# Side-chain replacements in a nanobody against a VapC family toxin

The nanobody in this study covered a patch of loops, strands and helix on a VapC family toxin from a type II toxin-antitoxin system of Gemmatimonadaceae. All structures and binding effects described here were computed, and however plausible, none was measured.

Target sequence: MPLLIAETTSARMDGYYREDPVVVTWWGTKIECVSALARLERDGDMATDQARLAFKRLDAASATWIEVPAQDDVRDQSIRLLRMHRLRAADATQIGAALVASGFSPRSLTFVTLDVRQGDAAEREGFSLLNNA

Starting nanobody sequence: QVQLQESGGGLVQPGGSLRLSCIASGRTSDTNFMGWFRQVPGKERTFVSGILWNTGVTYYVNSVKGRFTISRDRAKNTVYLQMNSLKPEDTAVYYCAASEPGRPGYYWGQGTQVTVSS

Structure prediction before any mutation:
Amino acid sequence: MPLLIAETTSARMDGYYREDPVVVTWWGTKIECVSALARLERDGDMATDQARLAFKRLDAASATWIEVPAQDDVRDQSIRLLRMHRLRAADATQIGAALVASGFSPRSLTFVTLDVRQGDAAEREGFSLLNNA
Amino acid sequence: QVQLQESGGGLVQPGGSLRLSCIASGRTSDTNFMGWFRQVPGKERTFVSGILWNTGVTYYVNSVKGRFTISRDRAKNTVYLQMNSLKPEDTAVYYCAASEPGRPGYYWGQGTQVTVSS
């Protein structure tokens, strides 16, 4: 069961959804995705028509997500992860949510990220990574 | 490899209950997740509920929370879906699914029809 991480390209996201439609995410993941898309549009890196399509795809995908809520054990794990690994707060929170979702058995879940640093931290925590080869 | 056999579907009135069962056989030692999907004709198969085999952690889509309960019996290699307060929109073919860590895709059962109509 993969976890979806913000800033993955639309083509790669579509591939994951076709093969494994059960996606568990941190509650804040959609916010991070919207932030990334909005920034690309504002900076001119994405045309308005491309941005509209990307937001539509995000809405459709996120409607099927199972979200880990903001709760004490997610926060506690995120704080621990920030002290153990070189991570941004949002990236640590996604791993913390994944640990909670796994019932603290990370070998039970596949962690999905294109961010090498986040991937290394997740692997050190015991998650399997979905290989992009 | 893993073979999945569902049972328990049927016709029921709105507000009624059904209990689905799915028995796994074959090489099941690597199974990490089992669950239920459903499919309405002409639509894509969608997730309903799942359970992590080792930890017992459960997942539900919002539309079934509070009405459906997934459970497992590890000794019997069986997963159950107790469906209460059934609604016409729950009408679908229900498929059992199982996965293994680090492998994309699912093993699938044959499906069992659930029909909720007045």

Residues were numbered sequentially along each chain, not by an antibody scheme. The covered surface included the target's N-terminal Met1, the loop around Glu19 and Asp20, the strand residues Val22, Val24 and Ile66, and the helix and loop region from Ala101 to Ser108. Each step made a replacement in the parent sequence, meaning the best design up to that point, and was judged against it.

## 1. Pro101Lys

Pro101, in the binder's CDR3, had no persistent contact with the target. The Pro101Lys variant's predicted affinity for the target decreased sharply, and the parent sequence was kept.

The variant could not be placed reliably on the target. Proline restricts backbone rotation, so it may have held CDR3 in a useful shape that a flexible, charged lysine did not preserve.

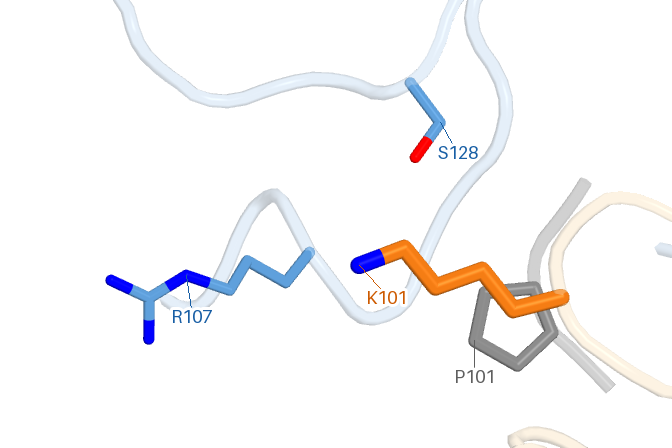
Pro101Lys with target Arg107 and Ser128, showing the old side chain in gray, the new one in orange and target residues in blue. Dashes in these pictures mark polar contacts in a single prediction; the text follows the consensus of the predictions, so the two can differ.

## 2. Val57Leu

Binder Val57, in CDR2, lightly brushed target Ala101, Ser102 and Gly103. Our calculations indicated that Val57Leu strongly disfavored complex formation, and it was dropped.

No dependable binding arrangement emerged. Leucine reaches farther than valine and lacks its branch next to the backbone, so it may have fitted poorly where the target's helix ends.

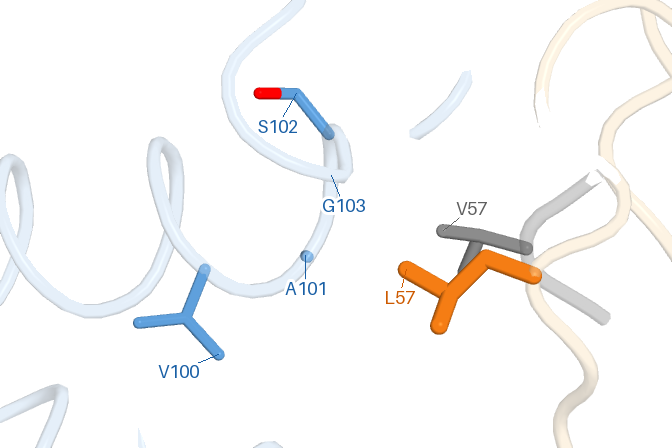
Val57Leu with target Val100, Ala101, Ser102 and Gly103.

## 3. Val57Thr

The same binder valine, at the edge of target Ala101 to Gly103, was next exchanged for threonine. According to the prediction, the Val57Thr variant bound worse than the parent sequence, which stayed in place.

Threonine grazed the same residues, so the contacts did not explain the loss. It has nearly the shape of valine but trades a methyl group for a hydroxyl. Together with step 2, this suggested a preference for a side chain that is both compact and nonpolar.

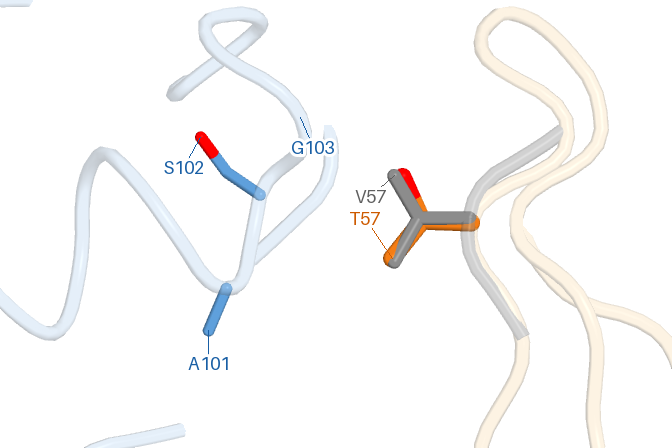
Val57Thr with target Ala101, Ser102 and Gly103.

## 4. Phe33Tyr

Phe33, in the binder's CDR1, rested against target Met1 and Val22. The computed affinity of the Phe33Tyr variant fell steeply, and the replacement was discarded.

The model gave no trustworthy position for this nanobody. Tyrosine adds only a hydroxyl, which may have been crowded or left without a hydrogen-bond partner among these nonpolar neighbors.

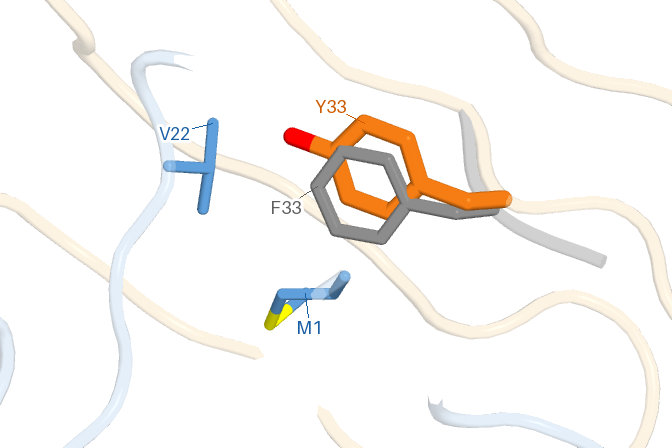
Phe33Tyr, laid onto the parent's pose, with target Met1 and Val22.

## 5. Tyr106Trp

Binder Tyr106, in CDR3, hydrogen-bonded to target Asp20 and lay against Asp20 and Pro21. Our calculations indicated that Tyr106Trp favored complex formation, and the variant became the parent sequence.

The tryptophan contacted target Met1, Asp20 and Val22 and hydrogen-bonded to the Asp20 backbone. Elsewhere, binder Arg45 formed a salt bridge with Asp20, and binder Asn32 settled against target Ser108. The larger indole ring probably covered more nonpolar surface while still offering a hydrogen-bond donor, and may have left the Asp20 carboxylate free for the arginine.

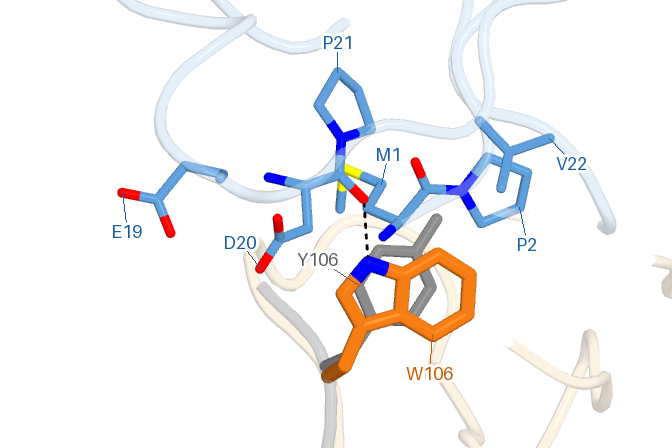
Tyr106Trp with target Met1, Pro2 and Glu19 to Val22.

## 6. Thr31Ile

Thr31, in the binder's CDR1, made no lasting contact with the target. According to the prediction, the Thr31Ile variant bound less well than the parent sequence, and it was not adopted at this step.

Isoleucine also stayed clear of the target, but the adjacent binder Asn32 lost its packing against target Ser108. The effect was probably indirect, perhaps a small adjustment of CDR1.

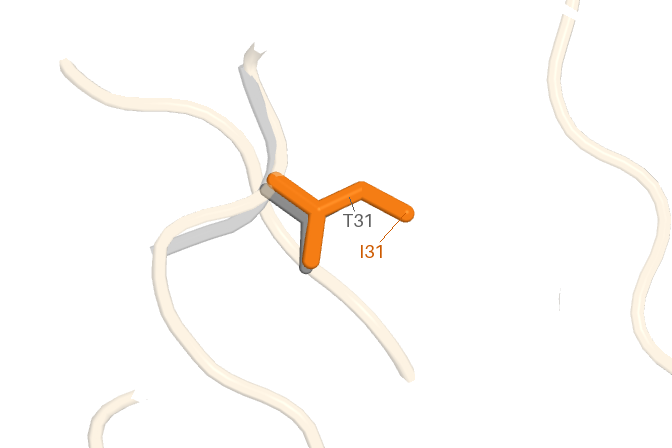
Thr31Ile, with no target residue near enough to be drawn.

## 7. Ser99Asp

Binder Ser99, in CDR3, made only glancing contact with target Met1 and Pro2. The Ser99Asp variant's modelled affinity increased, and the replacement was carried forward alongside Tyr106Trp.

Aspartate lay against Met1 and hydrogen-bonded to its backbone, while binder Tyr59 gained contact with target Pro2. A carboxylate is a good acceptor and suits a free, positively charged N-terminus, which may explain the gain. Any such charge attraction would depend on the real target chain beginning at this residue.

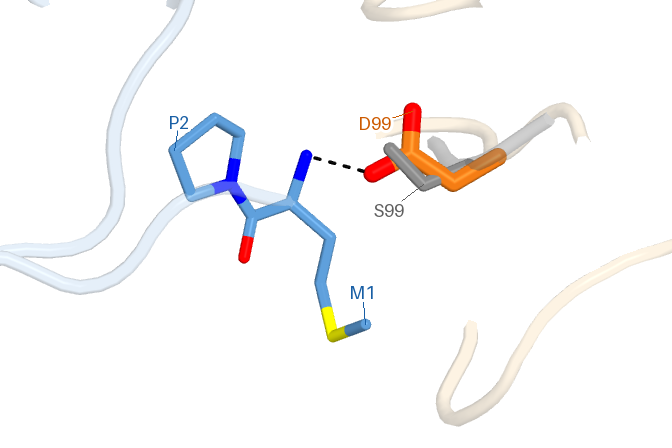
Ser99Asp with target Met1 and Pro2.

## 8. Gly102Leu

Gly102, in the binder's CDR3, had no regular partner on the target. Our calculations indicated that Gly102Leu heavily disfavored complex formation, so the glycine remained.

The variant's placement was uncertain, and no lost contact accounted for it. Glycine permits backbone angles that are costly for other residues, and the turn following binder Pro101 may have needed that freedom.

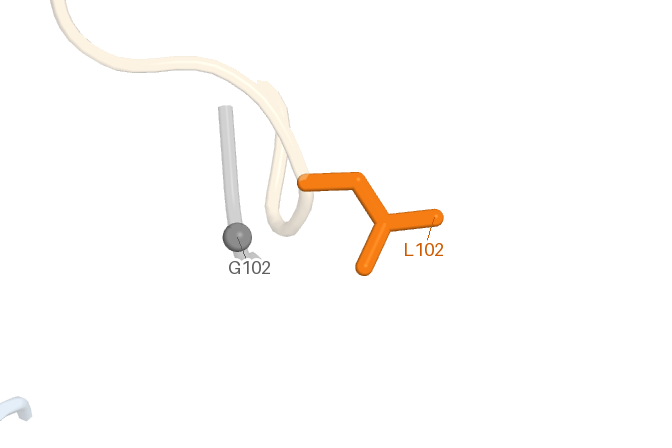
Gly102Leu, laid onto the parent's pose, with no target residue within drawing range.

## 9. Tyr59Ile

Binder Tyr59, in CDR2, sat against target Pro2 and Val24 and hydrogen-bonded to the backbone of target Ala101. According to the prediction, the Tyr59Ile variant bound far worse than the parent sequence, and it was set aside.

No well-defined complex was obtained. Isoleucine is hydrophobic but shorter, with neither ring nor hydroxyl, so it presumably could not link the nonpolar patch to the helix backbone.

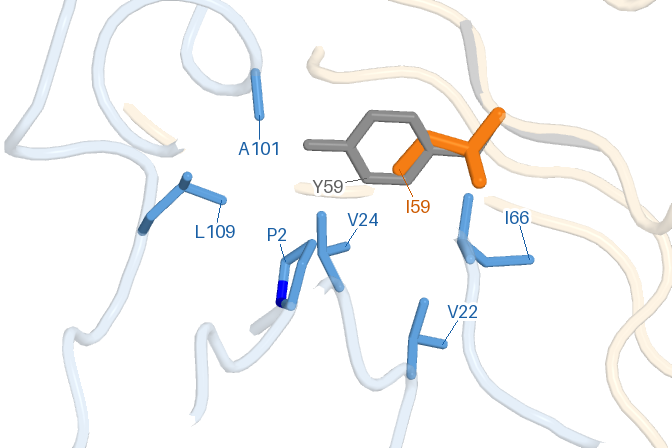
Tyr59Ile, laid onto the parent's pose, with target Pro2, Val22, Val24, Ile66, Ala101 and Leu109.

## 10. Thr31Ile

Binder Thr31, still without a stable target contact, was again replaced with isoleucine, this time in a parent containing Ser99Asp. The Thr31Ile variant's predicted affinity increased, and it became the new parent sequence.

The isoleucine again stood apart from the target, but the loss of Asn32 packing seen in step 6 did not recur. The contacts offered no explanation for the gain. The opposite outcomes could reflect dependence on Asp99 or variability in the prediction, and did not establish a general preference for isoleucine.

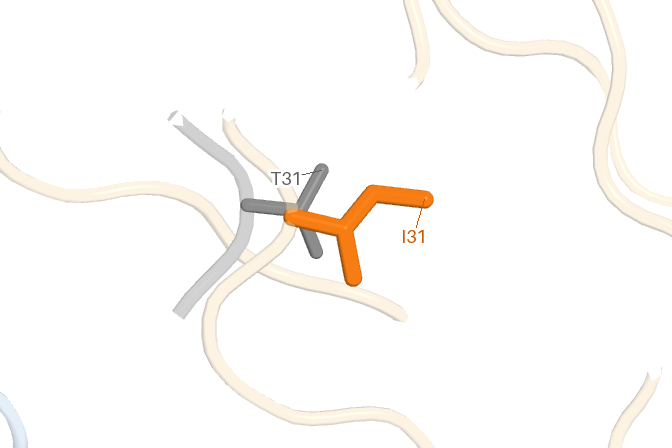
Thr31Ile in the Asp99 background, with no target residue close enough to be drawn.

## 11. Gly105Asn

Gly105, in the binder's CDR3, just reached target Glu19. Our calculations indicated that Gly105Asn strongly disfavored complex formation, and the parent sequence was retained.

Asparagine formed a hydrogen bond to Glu19, but binder Asn32 lost its packing against target Ser108 and its hydrogen bonds to that residue's backbone and side chain. The new bond may have drawn the nanobody away from a more valuable attachment across the interface.

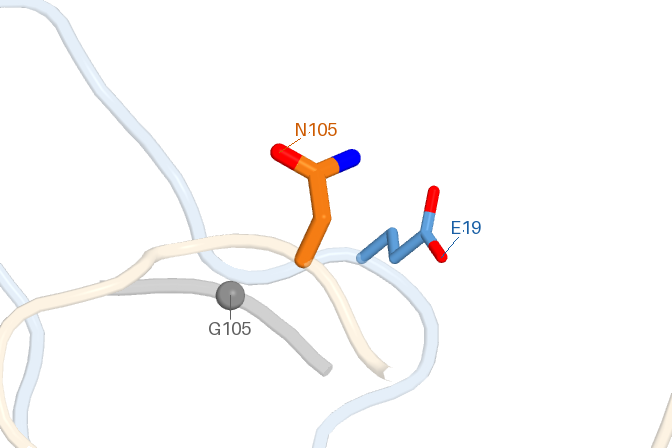
Gly105Asn with target Glu19.

## 12. Tyr59Phe

In this parent, binder Tyr59 contacted target Pro2, Val22, Val24 and Ile66 and kept its hydrogen bond to the Ala101 backbone. According to the prediction, the Tyr59Phe variant bound much more weakly than the parent sequence, and the tyrosine stayed.

As with isoleucine, the binding mode was unresolved. Phenylalanine keeps the ring and removes only the hydroxyl, so both results pointed to the bond with Ala101 as an anchor that hydrophobic packing alone could not replace.

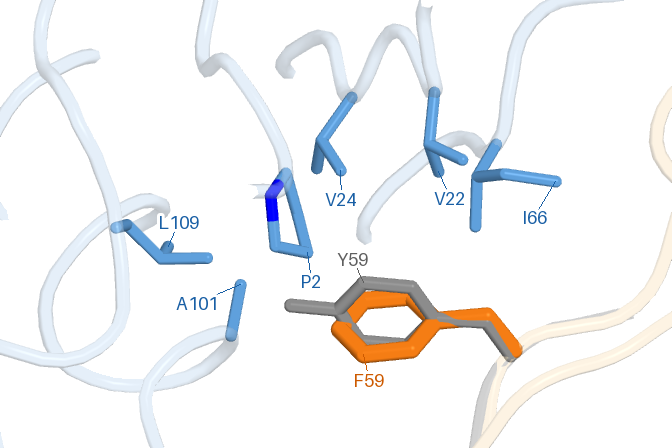
Tyr59Phe, laid onto the parent's pose, with target Pro2, Val22, Val24, Ile66, Ala101 and Leu109.

## 13. Gly105Ala

Binder Gly105, on the fringe of target Glu19, was exchanged for alanine. The Gly105Ala variant's computed affinity was roughly maintained, and the parent sequence did not change.

Alanine skimmed target Arg18, which gained a salt bridge with binder Asp99 and a hydrogen bond to the backbone of binder Pro104. These additions brought no net benefit, possibly because exposed polar pairs compete with water and immobilizing an arginine has a cost.

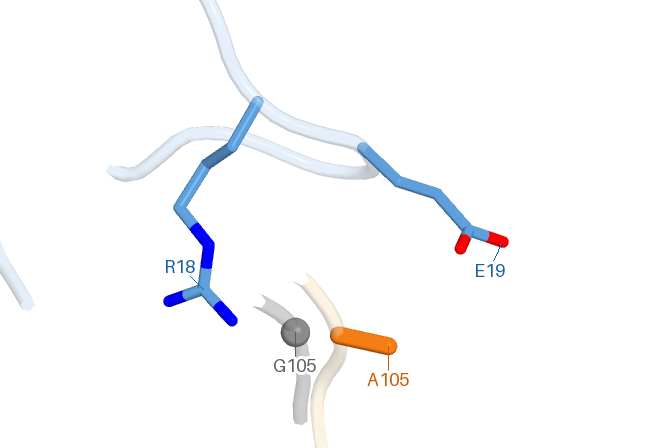
Gly105Ala with target Arg18 and Glu19.

## 14. Gly105Leu

The same binder glycine beside target Glu19 was then replaced with the bulkier leucine. Our calculations indicated that Gly105Leu was about neutral toward complex formation, and it was not carried forward.

Leucine made light contact with target Arg18 and Glu19. Binder Arg45 gained a salt bridge with Glu19, while binder Asn32 lost its bond to the Ser108 side chain but kept the backbone bond, so the changes may have offset each other. Since leucine was tolerated, the penalty for asparagine probably arose from its polar interactions rather than its size.

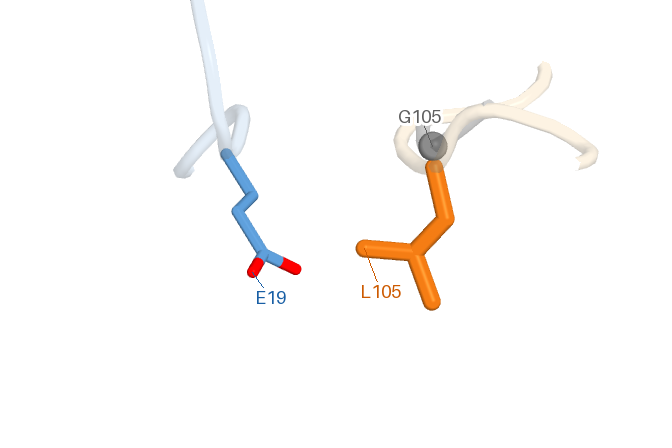
Gly105Leu with target Glu19.

## 15. Leu52Met

Leu52, in the binder's CDR2, nestled against target Pro2, Ser102 and Ser108. According to the prediction, the Leu52Met variant bound far worse than the parent sequence, and it was rejected.

The nanobody shifted on the target. Methionine kept contact only with Ser108, and binder Asn32 lost its hydrogen bonds and packing there. Branched leucine probably filled this space in a way that the slimmer, more flexible methionine could not.

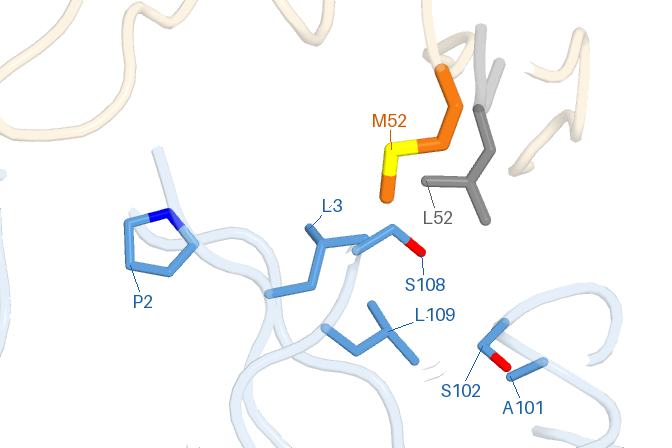
Leu52Met with target Pro2, Leu3, Ala101, Ser102, Ser108 and Leu109.

## The resulting design and the target's preferences

The best design was the one from step 10, carrying Thr31Ile+Ser99Asp+Tyr106Trp. It was predicted to bind far better than the starting nanobody, with a confidently modelled interface.

Final nanobody sequence: QVQLQESGGGLVQPGGSLRLSCIASGRTSDINFMGWFRQVPGKERTFVSGILWNTGVTYYVNSVKGRFTISRDRAKNTVYLQMNSLKPEDTAVYYCAADEPGRPGWYWGQGTQVTVSS

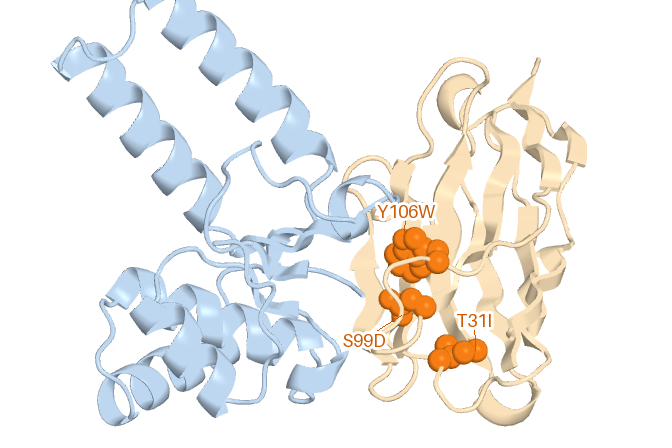
The final complex, with the target in pale blue, the binder in pale orange and the side chains that differ from the start as orange spheres.

The predictions favored nonpolar cover over target Pro2, Val22, Val24 and Ile66, supplied by binder Phe33, Phe47, Leu52, Tyr59 and Trp106. Shape and chemistry both mattered: phenylalanine was preferred at binder position 33, branched leucine at 52 and compact valine at 57.

Around that patch, the models favored hydrogen bonds to the target's backbone. Binder Tyr59 reached Ala101, Asp99 reached Met1, Trp106 reached Glu19 and Asp20, and Asn32 held Ser108. Binder Arg45 added a salt bridge to target Asp20, against which the framework residues Phe37 and Trp108 also rested.

The calculations argued against removing the Tyr59 hydroxyl, adding one at binder position 33 or 57, or putting lysine or leucine in place of CDR3 Pro101 and Gly102, respectively. Binder position 105 accepted alanine or leucine without gain, and the benefit of Ile31 appeared in only one background. Above all, the predictions favored keeping the existing anchors, since even a new hydrogen bond did not make up for losing the hold of Asn32 on target Ser108.